# Redesigning a minibinder against an antibiotic biosynthesis monooxygenase

The target is an antibiotic biosynthesis monooxygenase from Actinomycetes, possibly a single domain of it.

Target sequence: MYEEVTMTGDAAAPGSAHALINRLTTKPGQRGRVVEILIESGRRFDDNPACLLYLVTEAADDPDVIWVTDLWTSRQEHQTALADPALRPYIEQAMPLLVGMPEQIPVRPVGGKTPLAGM

The starting minibinder, 83 residues long: MKTEKEEIRENFERIKRQVRKAMEEGDPNQLEIIMYFIRYFKKDIESDSETDEEFKEEIVEKLDELLDIIRRYLRRRRRRRRR

A model of the two together, with the target as the first chain:
Amino acid sequence: MYEEVTMTGDAAAPGSAHALINRLTTKPGQRGRVVEILIESGRRFDDNPACLLYLVTEAADDPDVIWVTDLWTSRQEHQTALADPALRPYIEQAMPLLVGMPEQIPVRPVGGKTPLAGM
Amino acid sequence: MKTEKEEIRENFERIKRQVRKAMEEGDPNQLEIIMYFIRYFKKDIESDSETDEEFKEEIVEKLDELLDIIRRYLRRRRRRRRR
């Protein structure tokens, strides 16, 4: 599966959409609270047309794991949105509830039923 | 199953990678967020009672060095933008 995301996509789309898949591991019992923080902080993206997807999911088989999937029109727009100082208090609230720094899984969007394909 | 020592080591390596990436991309906001994580991580290490003290002291010292590197980078960036 991963290898079927081909070299063609990398070569064809410099400056294309920016996708992030983050795994957050929470301290025992804290997943629900971190989910609340992620959803509330993510409301800052509700009216941002550069944010095409912000999906918070709980791992079905690990009670301490959250997966967050984002899709942005560009890396720069993502960086700009994250620089909003209103996000800082949410980050500060979440940090003590995590086991470590969130892990970003390297991915490149290539297509499918998505906002990217002229949705 | 991971030990506390292994978790500390893995988190430290992840922080280093993310610092390098944020500096390469010129993302000062991400660097400020990482500094906040480092400060929390130091407190978490200090409260850990299962990992040997020599290892914990080594990691805290390296985290302090990393904080200094980030601070110097951010100060140089601010000076270049001032009139």
């Amino acid at each position: 599966m991963y290898e079927e995301v081909t070299m063609t996509g990398d070569a064809a789309a410099p400056g294309s959409a920016h996708a992030l898949i983050n795994r957050l591991t929470t301290k025992p019992g804290q997943r629900g609270r971190v989910v609340e923080i992620l959803i509330e902080s993510g409301r800052r993206f509700d009216d941002n047309p550069a944010c095409l997807l912000y999906l918070v999911t709980e791992a079905a088989d690990d009670p301490d794991v959250i997966w967050v999937t984002d899709l942005w029109t560009s890396r720069q727009e993502h960086q700009t949105a994250l620089a909003d100082p209103a996000l800082r208090p949410y980050i500060e609230q979440a940090m003590p509830l995590l086991v470590g720094m969130p892990e970003q899984i390297p991915v490149r969007p290539v297509g499918g039923k998505t906002p990217l394909a002229g949705m | 199953m991971k030990t506390e020592k292994e978790e500390i080591r893995e988190n430290f390596e992840r922080i280093k990678r993310q610092v390098r990436k944020a500096m390469e991309e010129g993302d000062p906001n991400q660097l400020e967020i990482i500094m906040y994580f480092i400060r929390y991580f130091k407190k978490d290490i200090e409260s850990d009672s299962e990992t040997d003290e020599e290892f914990k002291e080594e990691i805290v010292e390296k985290l302090d060095e990393l904080l200094d590197i980030i601070r110097r980078y951010l100060r140089r960036r601010r000076r270049r933008r001032r009139r």

The target's site includes a hydrophobic patch around M95, L98, M101 and P102, exposed loop backbone, and a helix carrying R75, Q79, L82 and A83. The binder faces it with two helices and their connecting loop.

All structures and outcomes here are computed, and none is confirmed by experiment. Each mutant is built on the working design, the best so far, and compared with it.

## Y to F at position 36, D to N at position 44

Do these replacements leave affinity intact?

Prediction: Yes, affinity is intact.

On binder helix 2, F36 keeps tyrosine's contacts with target E92 and M95 and adds I91, so the hydroxyl seems dispensable. Binder D44 only grazes target K27, and N44 finds no lasting partner.

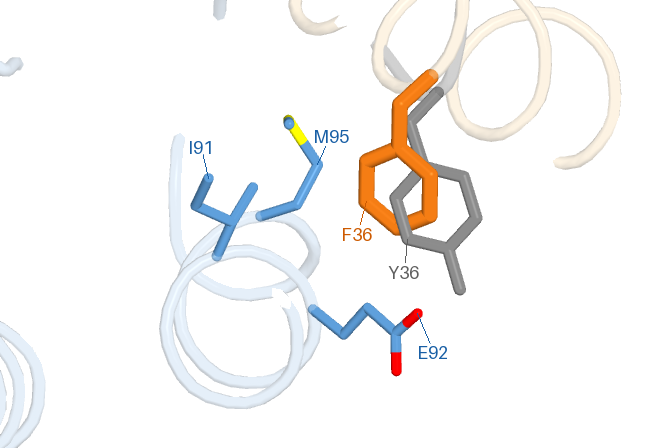
Y to F at position 36, old side chain gray and new orange, with target I91, E92 and M95 in blue. These views use one predicted model apiece and draw its polar contacts as dashes; the discussion ignores those that don't recur across predictions.

## Y to H at position 40

Is binding preserved in this mutant?

Prediction: Yes, essentially preserved.

The smaller ring on helix 2 still rests on target M95 and P96 but loses hydrogen bonds to K27 and the P96 backbone. A new salt bridge from binder D44 to target K27 may compensate.

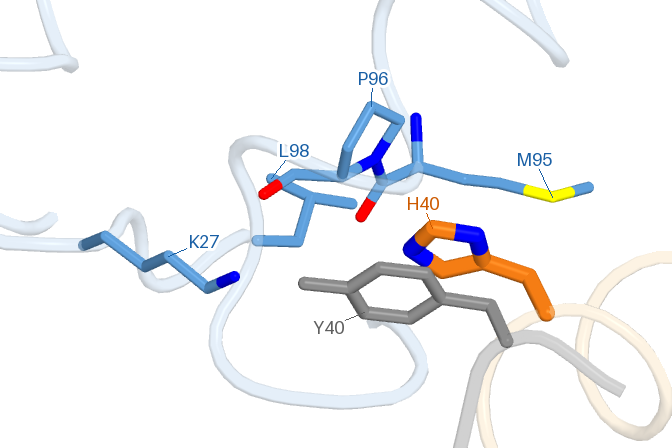
Y to H at position 40, beside target K27, M95 and P96.

## D to Y at position 44

Is this mutant a stronger binder than the working design, or a weaker one?

Prediction: A much weaker one.

A bulky ring replaces an acid that merely brushes target K27. The mutant cannot be placed reliably on the target, so contacts cannot explain the loss.

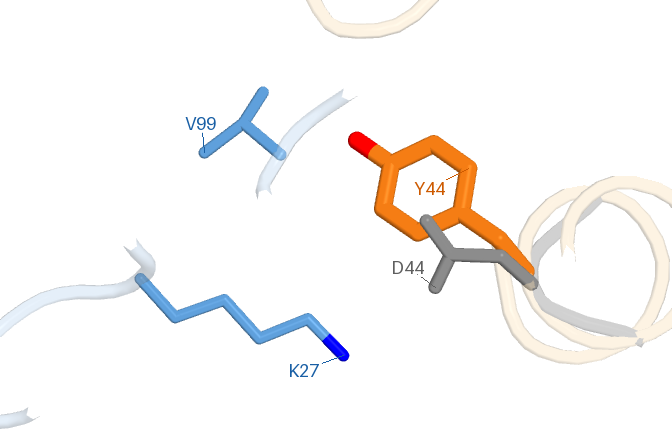
D to Y at position 44, overlaid on the earlier pose near target K27 and V99.

## K to R at position 21, Y to W at position 40

What is the verdict: tighter, looser or the same binding?

Prediction: About the same.

On helix 1, binder K21 sits near the like charge of target R75, whereas R21 hydrogen-bonds to the target's Q104 backbone and touches P106. Binder W40 keeps target M95 and P96 but loses tyrosine's hydrogen bonds. Gains and losses may cancel.

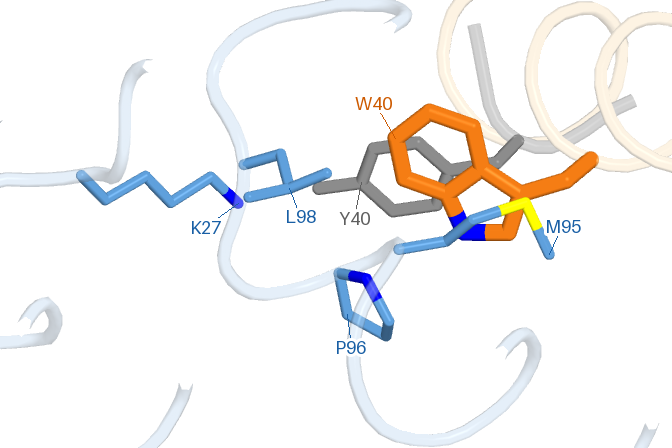
Y to W at position 40, beside target K27, M95 and P96.

## D to E at position 27

Were the binder to carry this replacement, how would it fare?

Prediction: Likely far better than the working design.

In the binder's loop, D27 touches only target Q79. Glutamate, one carbon longer, keeps that contact and forms a salt bridge with target R75, so reach probably matters. Nearby, binder E25 settles against R75, and binder N29 gains a backbone hydrogen bond to target Q79 and contact with L82. This mutant becomes the working design.

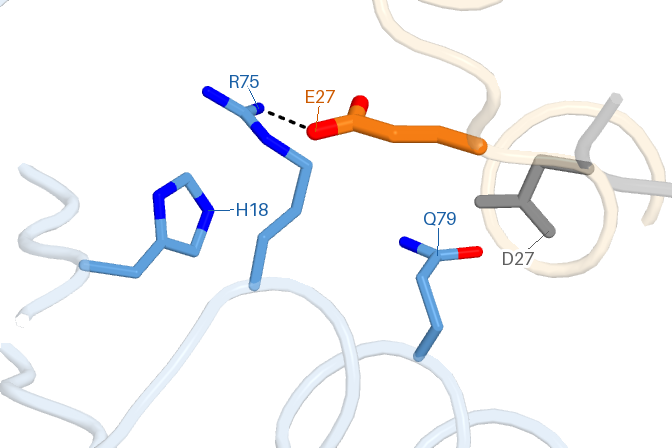
D to E at position 27, with target H18, R75 and Q79.

## R to M at position 14, E to M at position 27

Does this pair leave affinity intact?

Prediction: No, affinity drops.

On helix 1, M14 still touches target M101 and E103 but lacks arginine's hydrogen bond to the M101 backbone. Binder M27 reaches target R75 and Q79 but, being uncharged, forms no salt bridge. Either loss could contribute.

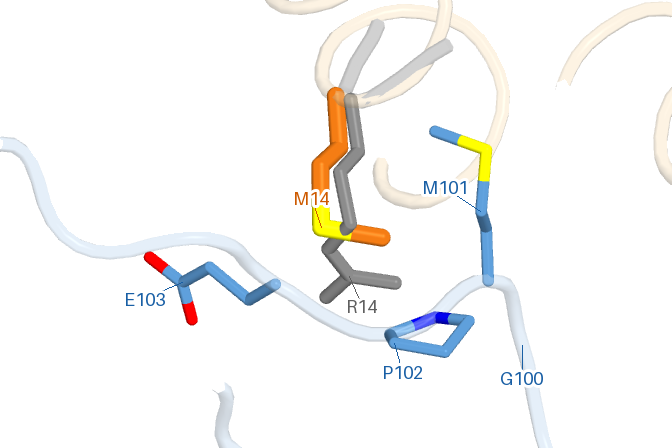
R to M at position 14, near target M101 and E103.

## N to L at position 29, Y to F at position 40

Is binding preserved with these replacements?

Prediction: No, it is greatly reduced.

On helix 2, N29 hydrogen-bonds with target Q79 and touches L82 and A83; leucine retains only A83. Binder E27 also loses Q79. Since binder F40 keeps its contacts with target M95 and P96, position 29 is the likelier cause, though it is not isolated.

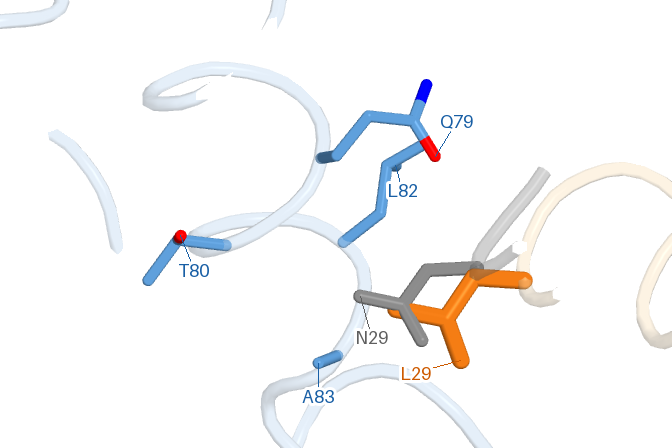
N to L at position 29, near target Q79, L82 and A83.

## N to M at position 11, E to Q at position 25

Which better describes this mutant, a stronger binder or a weaker one?

Prediction: A far weaker one.

Both positions lie on helix 1. M11 touches target G100 and M101 but gives up asparagine's hydrogen bond to the M101 backbone, while binder Q25 trades a salt bridge with target R75 for a hydrogen bond. Binder R14 also stops packing against M101. These effects cannot be separated here.

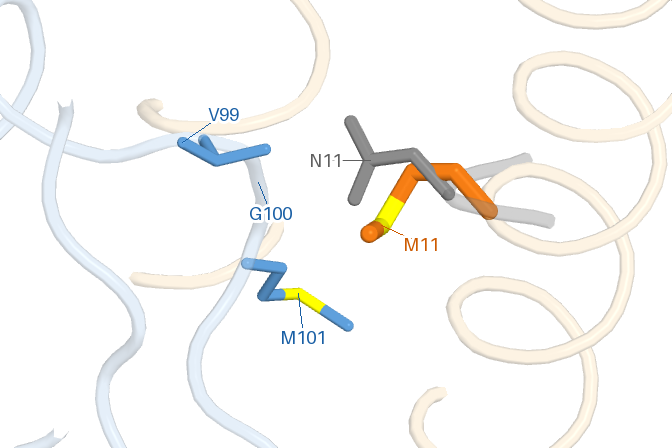
N to M at position 11, beside target V99, G100 and M101.

## R to M at position 14, N to H at position 29

Is binding tighter, looser or the same?

Prediction: Much the same.

Binder H29 retains asparagine's packing against target Q79, L82 and A83. Binder M14 loses its hydrogen bond to target M101 but adds contact with P102. Its tolerance here points toward position 27 as the trouble in the double methionine mutant.

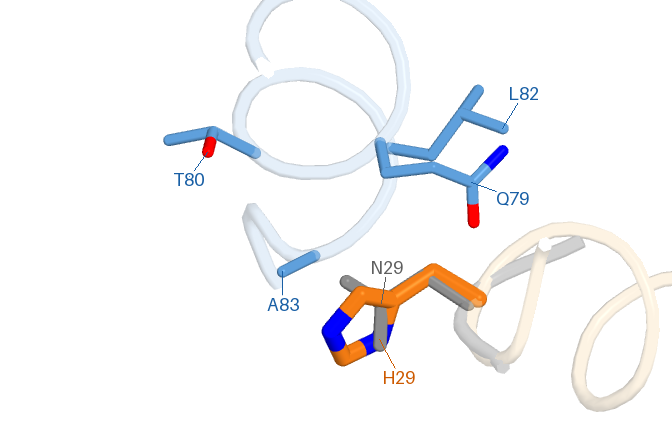
N to H at position 29, near target Q79, L82 and A83.

## N to H at position 29

How would the binder fare with this replacement alone?

Prediction: Likely on par with the working design.

Histidine loses the hydrogen bond to the target's Q79 backbone, but its own backbone still bonds to Q79 and its packing survives. That fit seems to matter more than asparagine's amide.

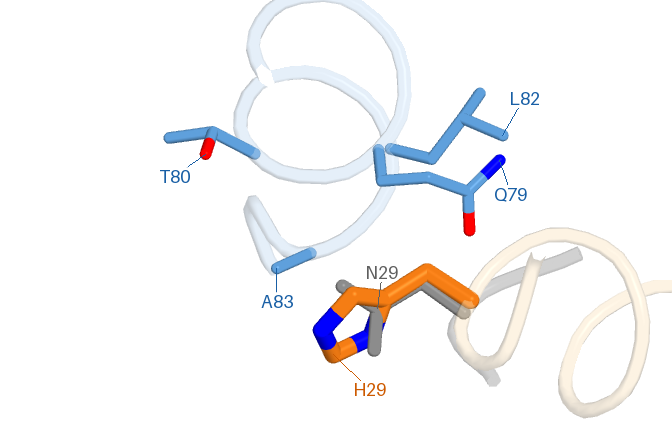
N to H at position 29, with target Q79, T80, L82 and A83.

## R to Y at position 14

Does affinity survive this replacement intact?

Prediction: No, it drops sharply.

Tyrosine hydrogen-bonds to the target backbone at P102 and Q104 instead of M101. Meanwhile, binder N11 and Q18 lose their bonds to that stretch of backbone. The rigid ring may win its contacts at its neighbors' expense.

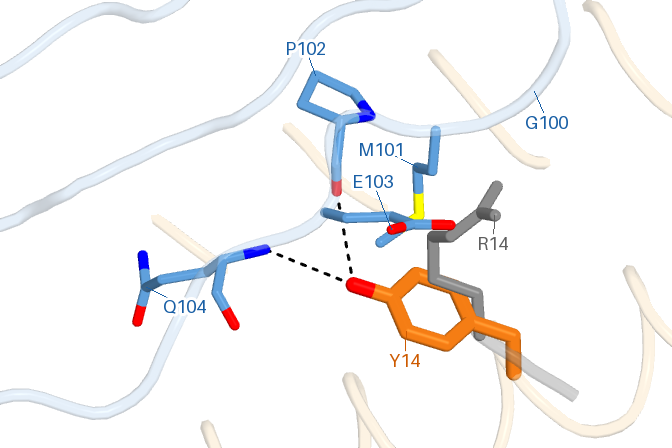
R to Y at position 14, along target G100 through Q104.

## R to A at position 14, E to D at position 27

Is binding preserved in this double mutant?

Prediction: No, it is much reduced.

Binder A14 loses hold of target M101 and E103, binder D27 falls short of target R75, and the whole binder shifts. Undoing the earlier loop gain plausibly explains much of this, though alanine may contribute.

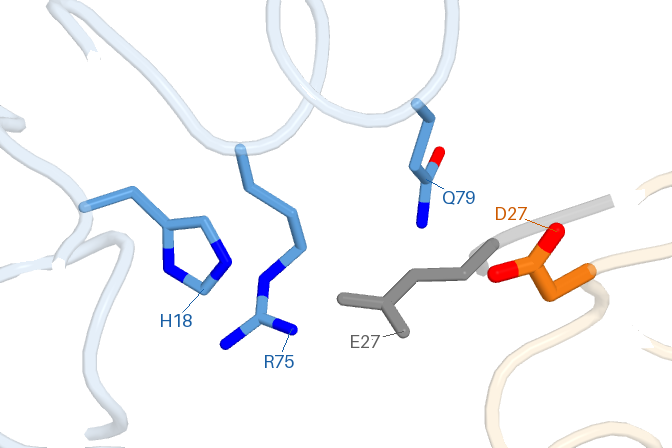
E to D at position 27, with target H18, R75 and Q79.

## N to P at position 29, F to W at position 37

Does this pair make a stronger binder or a weaker one?

Prediction: A stronger binder.

On helix 2, W37 keeps phenylalanine's contacts with target M95, L98, M101 and P102 and extends to G100. Binder P29 gives up hydrogen bonds but still fits against target Q79, L82 and A83. The larger ring may cover the hydrophobic patch better, and proline may stiffen the start of the helix. Neither is tested alone, and both enter the working design.

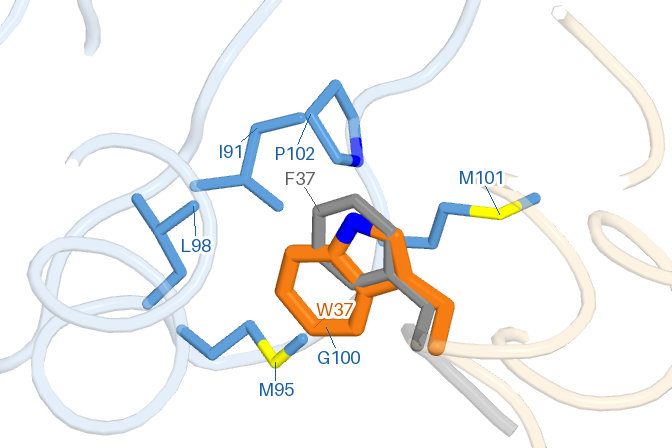
F to W at position 37, among target M95, L98, G100, M101 and P102.

## K to R at position 21, Y to H at position 40

What is the verdict on this pair: tighter, looser or unchanged?

Prediction: Essentially unchanged.

Binder R21 leaves the like charge of target R75 and exchanges a hydrogen bond to Q104 for contact with P106, apparently an even trade. Binder H40 covers target M95 and P96 as tyrosine does.

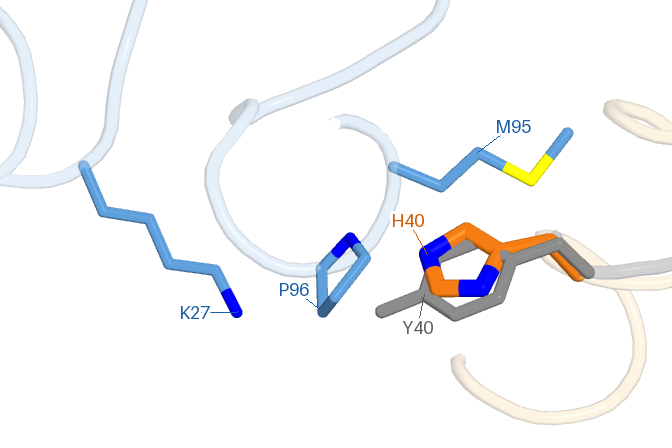
Y to H at position 40, near target K27, M95 and P96.

## R to T at position 14

Were the binder to carry threonine here, how would it fare?

Prediction: Likely level with the working design.

The short side chain keeps target E103 and loses M101, but also removes a positive charge near target R23, which may offset the loss. Binder N11 moves its hydrogen bond from the target's M101 backbone to V99.

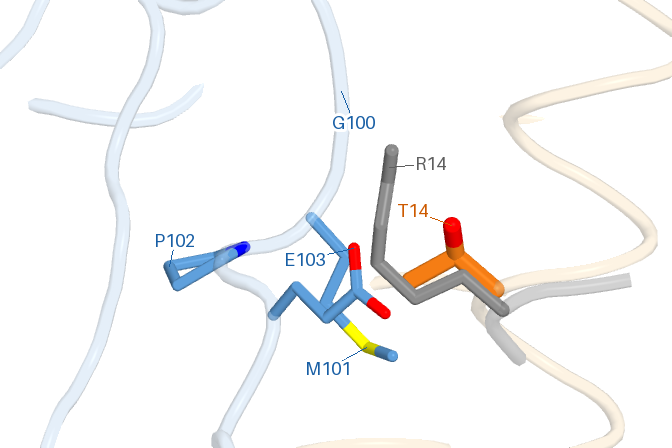
R to T at position 14, beside target M101 and E103.

## Q to S at position 30, I to R at position 33

Do these replacements leave affinity intact?

Prediction: Yes, it holds.

Both helix 2 positions lose target L82. However, binder S30 adds a side-chain hydrogen bond to target Q79, and binder R33 still touches target I91, perhaps through its hydrocarbon stem.

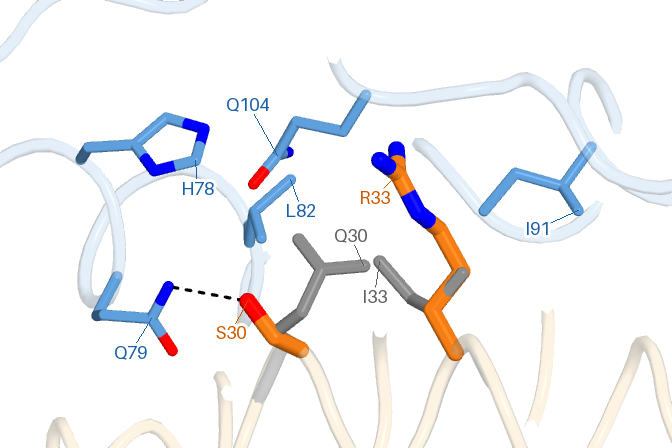
Q to S at position 30 and I to R at position 33, near target Q79, L82 and I91.

## E to Q at position 25

Is binding preserved with this replacement alone?

Prediction: Yes, essentially preserved.

Glutamine still lies against target R75, with a hydrogen bond replacing the salt bridge. This suggests that position 11 drives the loss when the two change together, although the working design now differs.

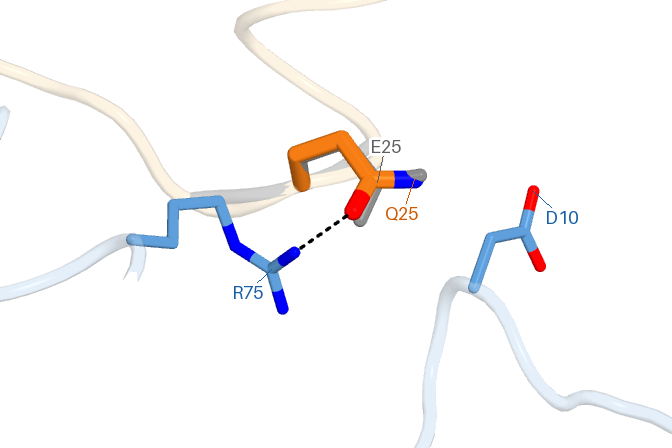
E to Q at position 25, with target D10 and R75.

## E to K at position 27, I to L at position 33

Is this mutant stronger or weaker than the working design?

Prediction: A weaker binder.

The binder's new K27 still touches target R75 and Q79, but puts a positive charge where the salt bridge was. Binder L33 keeps target I91 and loses L82. Arginine at position 33 loses L82 without evident harm, so the charge reversal is the likelier cause.

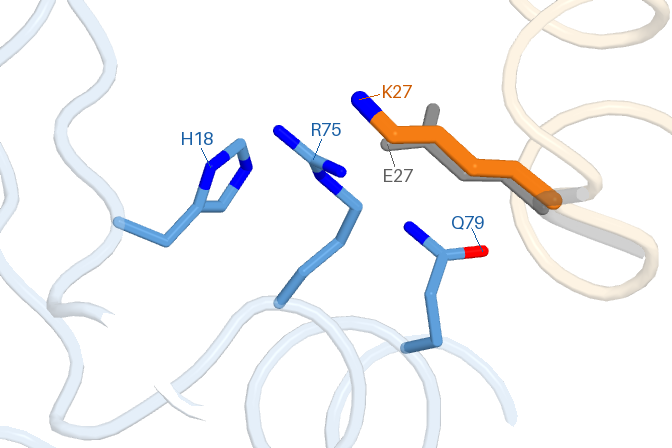
E to K at position 27, with target H18, R75 and Q79.

## What this target wants from a binder

The best design carries D to E at position 27, N to P at position 29 and F to W at position 37. It is predicted to bind far better than the start, with a confidently modelled interface.

Final sequence: MKTEKEEIRENFERIKRQVRKAMEEGEPPQLEIIMYWIRYFKKDIESDSETDEEFKEEIVEKLDELLDIIRRYLRRRRRRRRR

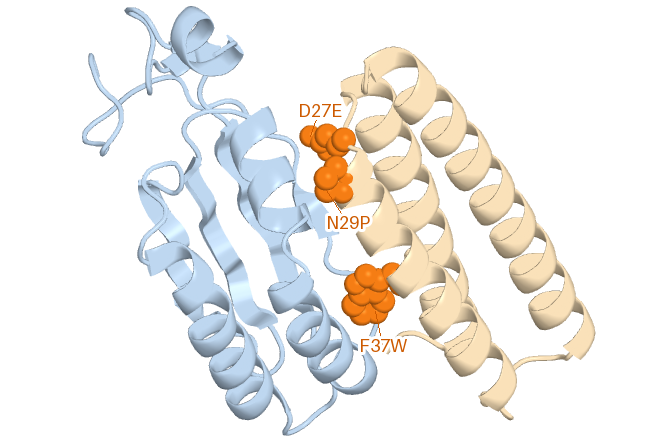
The final complex, target pale blue and binder pale orange, with the replaced side chains as orange spheres.

The predictions most clearly favor glutamate at binder position 27, an acid long enough to reach target R75. They also favor proline at 29, against target Q79, L82 and A83, together with tryptophan at 37 on the hydrophobic patch. Binder N11 and Q18 appear useful as polar partners for the target's backbone. Binder position 25 accepts an acid or its amide, 21 either lysine or arginine, and 40 several aromatic rings.

The predictions argue against tyrosine at binder positions 14 and 44 and a shorter acid at 27. With less certainty, because the evidence comes from paired replacements, they also disfavor methionine or lysine at 27, leucine at 29 and methionine at 11.